# A nanobody against a DUF2283 domain protein

An arginine sits on a strand of the target, a DUF2283 domain-containing protein from Bacillaceae, offering a binder three things at once: a positive charge, a long hydrocarbon stem and an accessible backbone. Valines, tyrosines and glutamates share the site.

Target: METRYKAIAVNEKDLFVSVYCNYVNLSDAKSAYQEDKDDSIVIEMTNNENRIGAVCIGIDEAERIALALLNISNSIKY

Starting nanobody (VHH): QVQLVESGGGLVQAGDSLRVSCAGSGFTFSLLDLGWFRQAPGKEREFVASITFFGRTYYADSVRGRFTISRDNAESMMYLQMNSLKPEDTAVYYCAARSRSSYDYEDAEEYAYWGQGTQVTVSS

Predicted complex (target, then binder):
Amino acid sequence: METRYKAIAVNEKDLFVSVYCNYVNLSDAKSAYQEDKDDSIVIEMTNNENRIGAVCIGIDEAERIALALLNISNSIKY
Amino acid sequence: QVQLVESGGGLVQAGDSLRVSCAGSGFTFSLLDLGWFRQAPGKEREFVASITFFGRTYYADSVRGRFTISRDNAESMMYLQMNSLKPEDTAVYYCAARSRSSYDYEDAEEYAYWGQGTQVTVSS
Repeated sequence: METRYKAIAVNEKDLFVSVYCNYVNLSDAKSAYQEDKDDSIVIEMTNNENRIGAVCIGIDEAERIALALLNISNSIKY
Repeated sequence: QVQLVESGGGLVQAGDSLRVSCAGSGFTFSLLDLGWFRQAPGKEREFVASITFFGRTYYADSVRGRFTISRDNAESMMYLQMNSLKPEDTAVYYCAARSRSSYDYEDAEEYAYWGQGTQVTVSS
């Protein structure tokens, strides 16, 4: 599944925040969601390509974070 | 530096169960993806099972339903419970670890850290 997004930290060369699905196959993620396992989204931080922290969150929490990011970004741009 | 040490191998009869263990040190163990690979004489190393840092498990078709991978982050341990053993399960079993994300959980090239191996022999 090709849903990984990666963003470099400001003033860093090798520090990234990445977001991706906790499941290799989308069908498994859909099945888990239908079973009330809300554990599909990973947010992780890597330094020099090594994981230094991560959280696993549900889709509803991920959507709230996405809206917060968009609200902040749009308030600055516009 | 990550260090991995396997234990618990041995000689068993077909149909028996055996648990092998992997002890980790030198890194934050809870952040590692972990795997078991095995190698029989004259063969390439093959994927057996993996467990991601958040606990999602994957198995080779040849062991699905018979083997169970697990981890205990508090003790920095990974386990492989092997039930209904067959002579074709005879191999050196290696634990492996990586700190990089990959959807390719069965490719040995994605794992940076390896143990020395423990021999499992299943006689008929």

All structures and outcomes here are computed, and none is confirmed by experiment. Numbering is sequential along each chain, and residues belong to the binder unless marked as the target's. Each step alters the baseline, the best design so far.

## 1. F53R+Y113F

The F53R+Y113F form is predicted to grip the target less tightly than the starting design, which remains the baseline. F53 in CDR2 rests against target R51 and A54, while Y113 in CDR3 only grazes target N50. The variant cannot be placed reliably. Repulsion between the arginines is plausible, but the swaps are not tested separately.

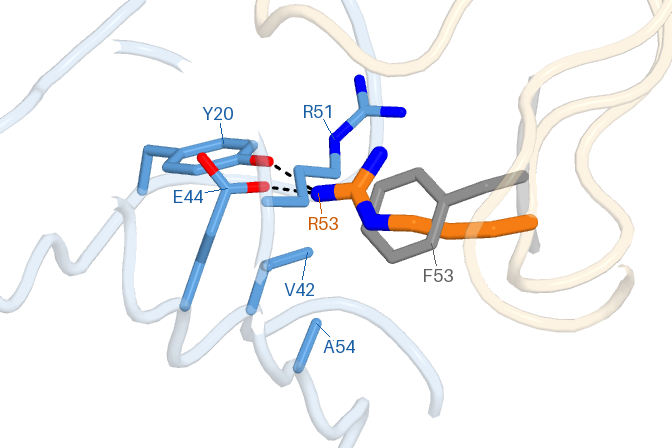
F53R near target V42, R51 and A54, with the old side chain gray, the new one orange and target residues blue. Each close-up shows one of several predicted models, with close polar atoms joined by dashes; only those that persist from model to model count as bonds in the text.

## 2. F54T+R56V

The predicted effect of F54T+R56V on binding is positive, and both CDR2 swaps enter the baseline. F54 covers target V42, A54, V55 and C56; the smaller T54 keeps the last of these and hydrogen-bonds to target N22. V56 still leans on target Y23, without arginine's hydrogen bond. F53 now reaches target V42 and Y58 bonds to the backbone of target V24, suggesting that less bulk lets the loop settle.

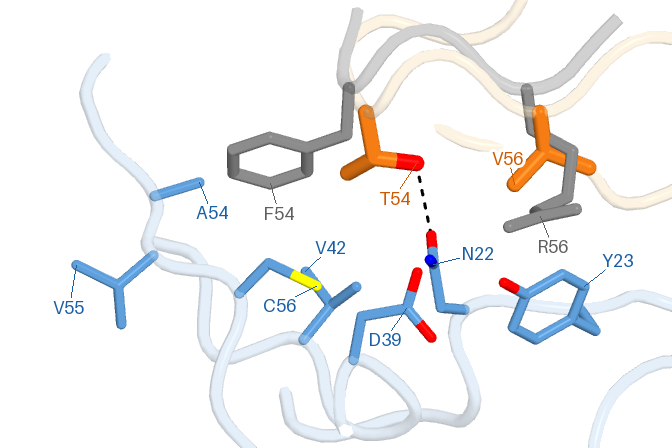
F54T+R56V near target N22, Y23, V42 and C56.

## 3. T52F+S99L

T52F+S99L is favorable for modelled binding and is carried forward. In CDR2, T52 has no lasting partner, whereas F52 meets target V24. In CDR3, L99 gives up serine's hydrogen bond to target N50 but still lies against it and keeps the backbone pairing with target R51. Added nonpolar surface at either position may explain the gain.

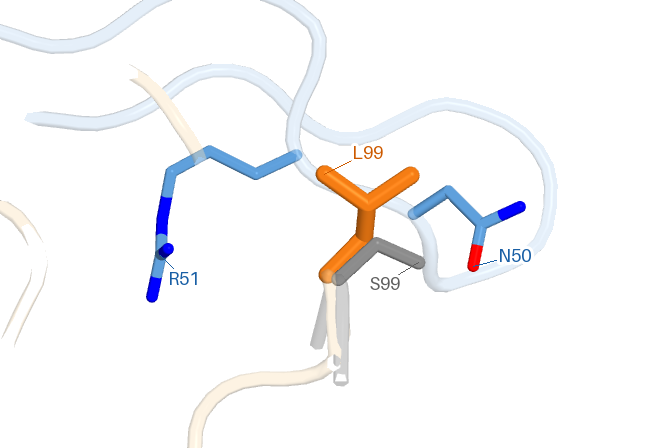
S99L beside target N50 and R51.

## 4. T54L+V56S

Against the baseline, T54L+V56S loses on predicted affinity and is dropped. L54 reaches target V42 but cannot keep threonine's hydrogen bond to target N22. S56 lets go of target Y23 and merely brushes target N22. L31 and F53 also lose touch with target G53 and V42, respectively, so leucine's extra reach apparently fails to compensate.

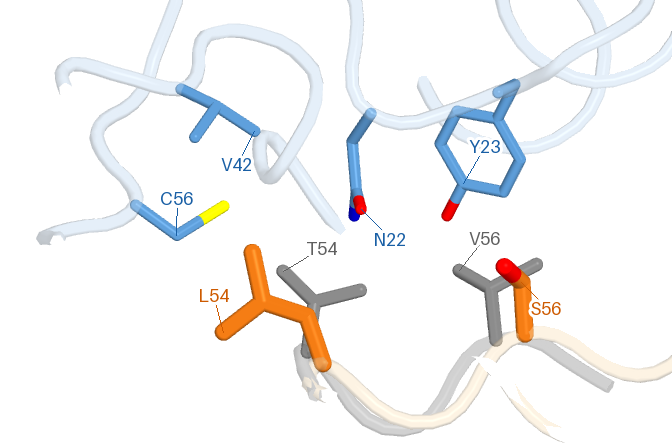
T54L+V56S among target N22, Y23, V42 and C56.

## 5. Y58K+Y103S

Computed affinity falls sharply with Y58K+Y103S, so the baseline stands. Both tyrosines press on target V24, and each bonds to the target backbone, Y58 at V24 and Y103 at C21. K58 hardly reaches the valine, S103 has no stable contact, and F52 and Y105 leave the valine too. An aromatic cluster spanning CDR2 and CDR3 seems to come apart.

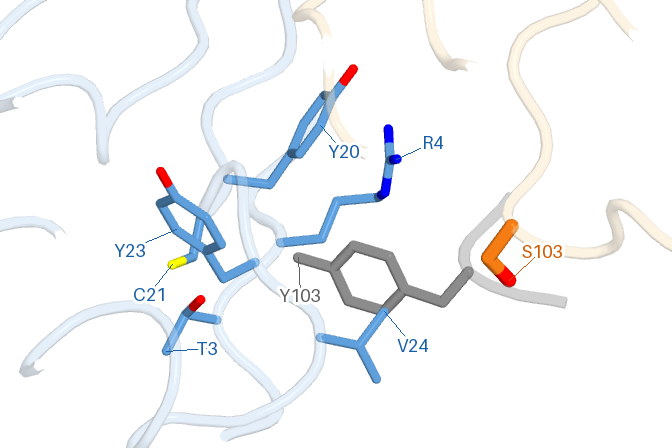
Y103S near target Y20, C21 and V24.

## 6. S101L

For S101L, the prediction is weaker binding than the baseline, and serine stays. Its hydroxyl links CDR3 to target Y20 and E44 through hydrogen bonds, whereas leucine only rests on the tyrosine. Hydrocarbon is probably a poor substitute for a donor beside a carboxylate.

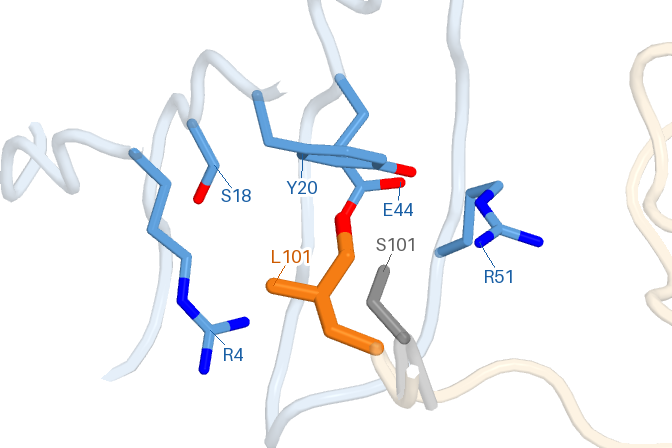
S101L near target R4, Y20 and E44.

## 7. T54N+Y103D

The T54N+Y103D form is expected to hold the target far less tightly and is discarded. In the baseline, T54 bonds to target N22, and Y103 engages target C21 and V24. The variant has no trustworthy pose. Losing the ring, as in step 5, is a likely cause, though N54 may contribute.

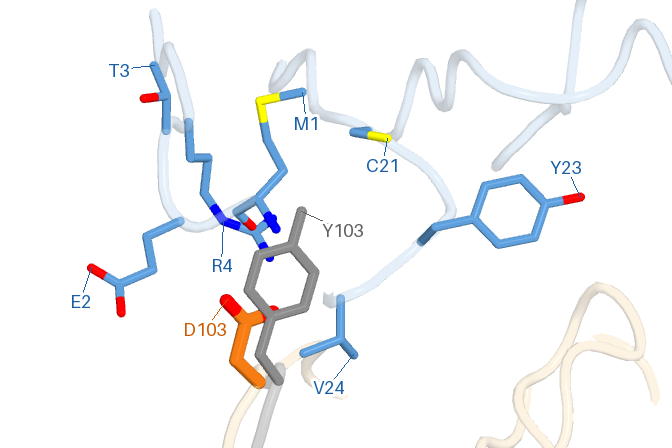
Y103D near target M1, C21 and V24.

## 8. L31K+D33G

The computed effect of L31K+D33G on binding is strongly negative, and neither CDR1 swap is kept. L31 lies along target R51, I52 and G53 and makes a backbone hydrogen bond to the arginine, with which D33 forms a salt bridge. The variant's placement is uncertain, but removing an acid while adding a positive charge should suit that arginine poorly.

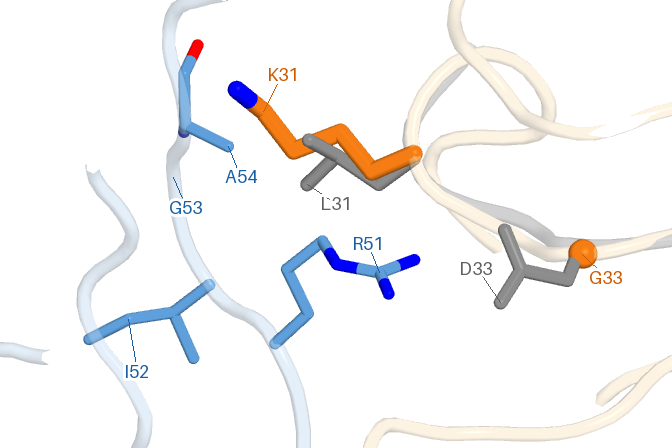
L31K+D33G laid onto the earlier design's pose, beside target R51, I52 and G53.

## 9. L31Q+L99W

L31Q+L99W is unfavorable for predicted binding and is set aside. Q31 keeps the backbone bond and adds a hydrogen bond to the backbone of target A54, but stops packing against target R51 and I52. W99 has the same partners as leucine. Lost nonpolar contact or tryptophan's bulk may outweigh the gains, which include new contacts for S101 and Y103.

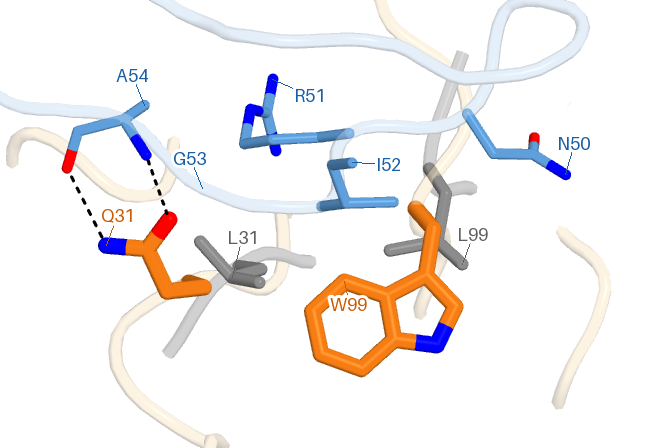
L31Q+L99W along target N50, R51, I52 and A54.

## 10. L32S

Against the baseline, L32S wins on modelled affinity and is adopted. Leucine and serine alike only skim target R51 from this CDR1 position, so direct contacts do not explain the result. Y103 gains contact with target Y20, which may reflect an indirect adjustment of the loops.

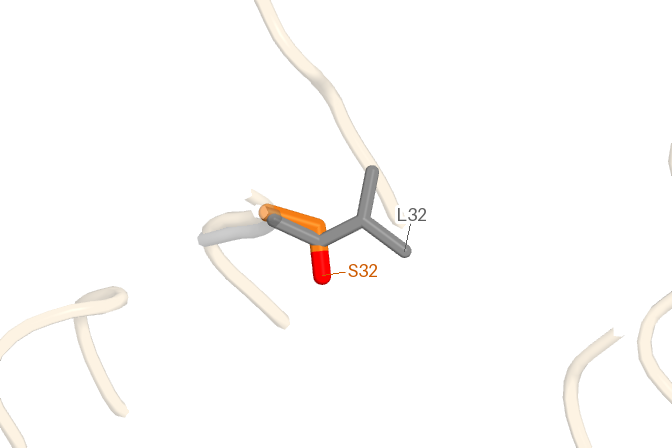
L32S, with no target residue close enough to be drawn.

## 11. R100K+A112D

Predicted affinity is roughly maintained with R100K+A112D, and the baseline is unchanged. R100 forms a salt bridge with target E49, whereas K100 makes only glancing contacts. Position 112, also in CDR3, has no steady partner in either form. The bridge therefore appears dispensable.

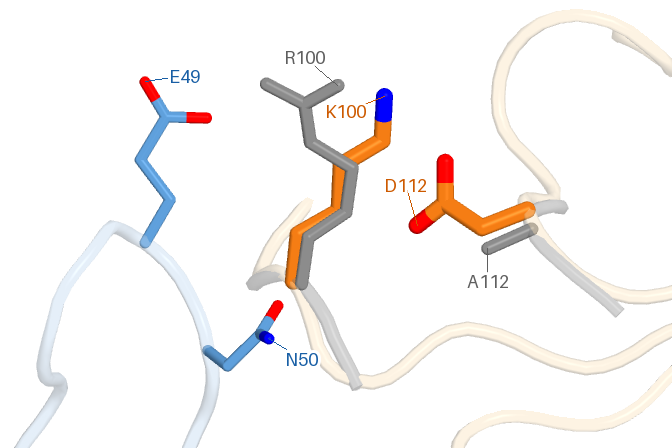
R100K+A112D with target E49 and N50.

## 12. R98T+A108L

For R98T+A108L, computed binding is about level with the baseline, and the pair is not retained. Neither CDR3 position engages the target consistently before or after, which probably explains the tolerance.

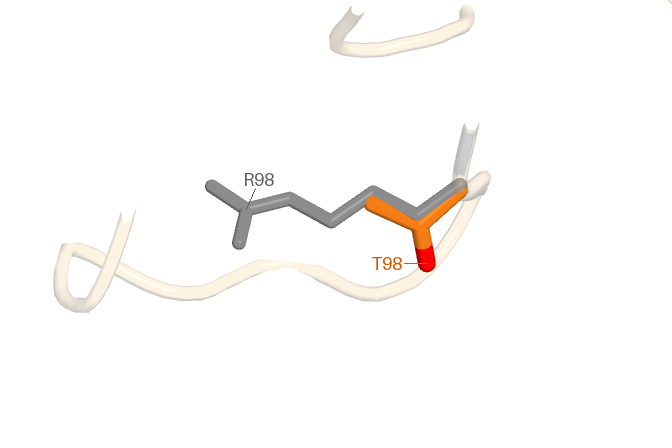
R98T, with no target residue near enough to show.

## 13. F53E

The F53E form grips the target far less tightly in the prediction, so phenylalanine stays. Its ring spans target V42, R51 and A54, while the glutamate variant finds no dependable pose. Despite the nearby arginine, this patch seems to call for nonpolar surface rather than charge, consistent with step 1.

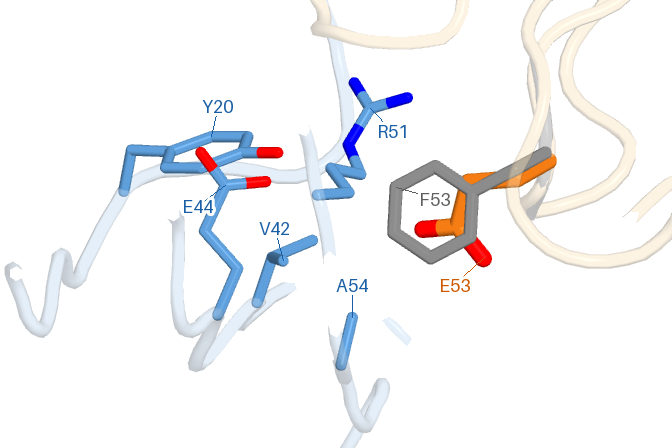
F53E laid onto the earlier design's pose, near target V42, E44, R51 and A54.

## 14. R100P+Y105K

The modelled effect of R100P+Y105K on binding is severely negative, and the baseline holds. P100 loses the bridge to target E49, while K105 still touches target V24 as tyrosine does. Between them, Y103 loses target M1, Y20 and its bond to target C21. Since step 11 tolerates losing the bridge, distortion of CDR3 by proline or by removal of the ring is the likelier cause.

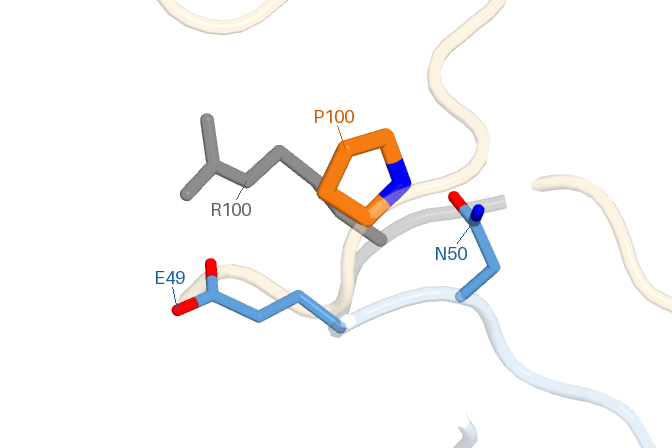
R100P beside target E49 and N50.

## 15. L31M+Y58R

L31M+Y58R is highly unfavorable for predicted binding and goes no further. M31 keeps most of leucine's contacts but misses target I52. R58 forms a salt bridge with target D28 in place of tyrosine's packing and hydrogen bond at target V24. As in step 5, leaving that valine may be costly, though neither step isolates position 58.

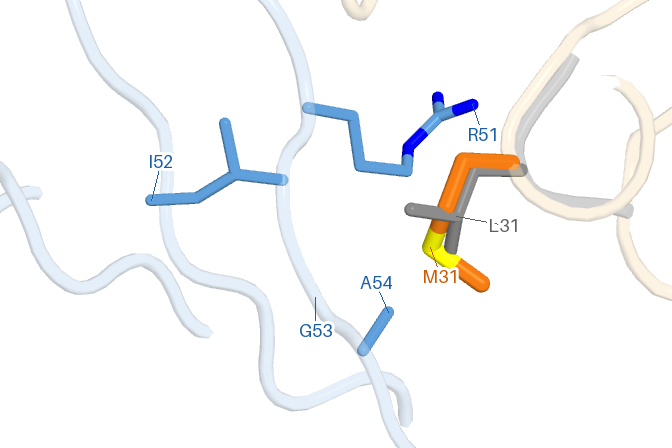
L31M beside target R51, I52 and G53.

## 16. F53I+V56R

F53I+V56R loses to the baseline on computed affinity and is not kept. I53 retains target R51 but, unlike phenylalanine, misses target V42 and A54. R56 keeps valine's contact with target Y23 and adds target N22. Isoleucine's shorter reach is a plausible cause, although this pair also undoes half of step 2.

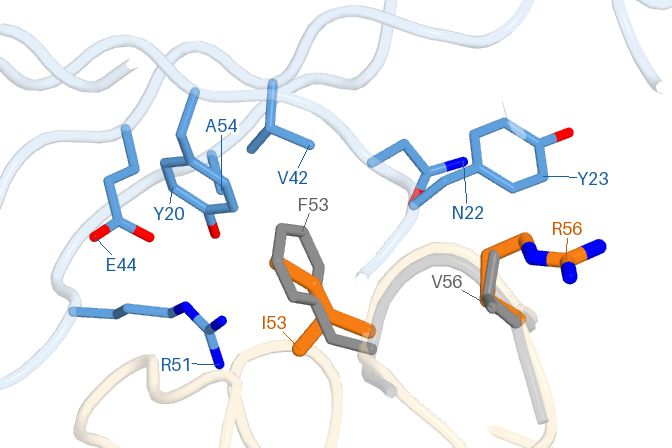
F53I+V56R among target N22, Y23, V42, R51 and A54.

## 17. L99I

Expected affinity decreases with L99I, so leucine remains. Both isomers lie against target N50 and pair with the backbone of target R51, leaving the difference unexplained by contacts. Branching closer to the main chain may fit less comfortably here.

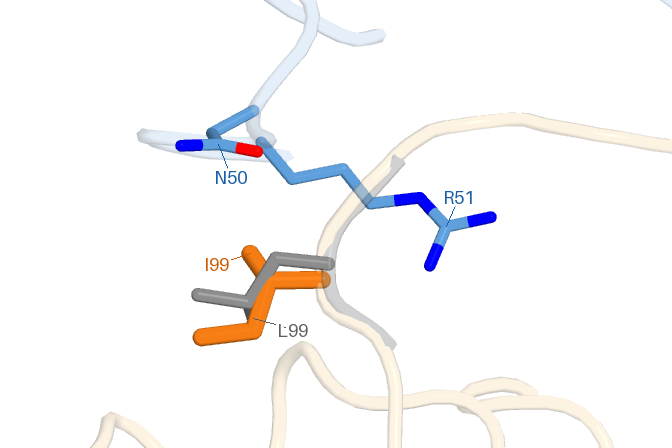
L99I beside target N50 and R51.

## The resulting design

The best design carries L32S+T52F+F54T+R56V+S99L, from steps 2, 3 and 10. It is predicted to bind far better than the start, with moderate confidence in the modelled interface.

Final nanobody: QVQLVESGGGLVQAGDSLRVSCAGSGFTFSLSDLGWFRQAPGKEREFVASIFFTGVTYYADSVRGRFTISRDNAESMMYLQMNSLKPEDTAVYYCAARLRSSYDYEDAEEYAYWGQGTQVTVSS

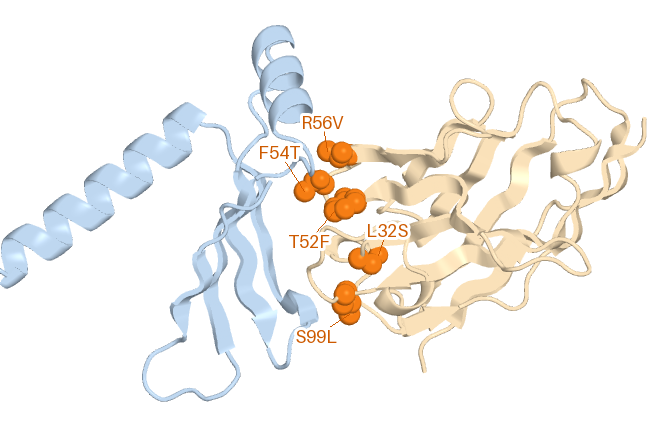
The whole final complex, with the target pale blue, the binder pale orange and side chains that differ from the start as orange spheres.

## What this target wants

Around target R51, the predictions favor nonpolar L31, acidic D33 and a phenyl ring at 53 that also covers target V42 and A54. Position 99 pairs with the arginine's backbone and prefers leucine to isoleucine. Around target V24, they favor tyrosines at 58, 103 and 105, the first two also bonding to the target backbone.

Small residues suit the rest: threonine at 54 together with valine at 56, a hydrogen-bonding serine at 101, and serine at 32. Positions 98, 108 and 112 tolerate the swaps tried, as 100 tolerates lysine.

The predictions disfavor charge at 53, leucine at 101, a more positive CDR1, replacement of the three tyrosines and proline at 100. The last three warnings rest on paired swaps, so the share of each residue remains uncertain.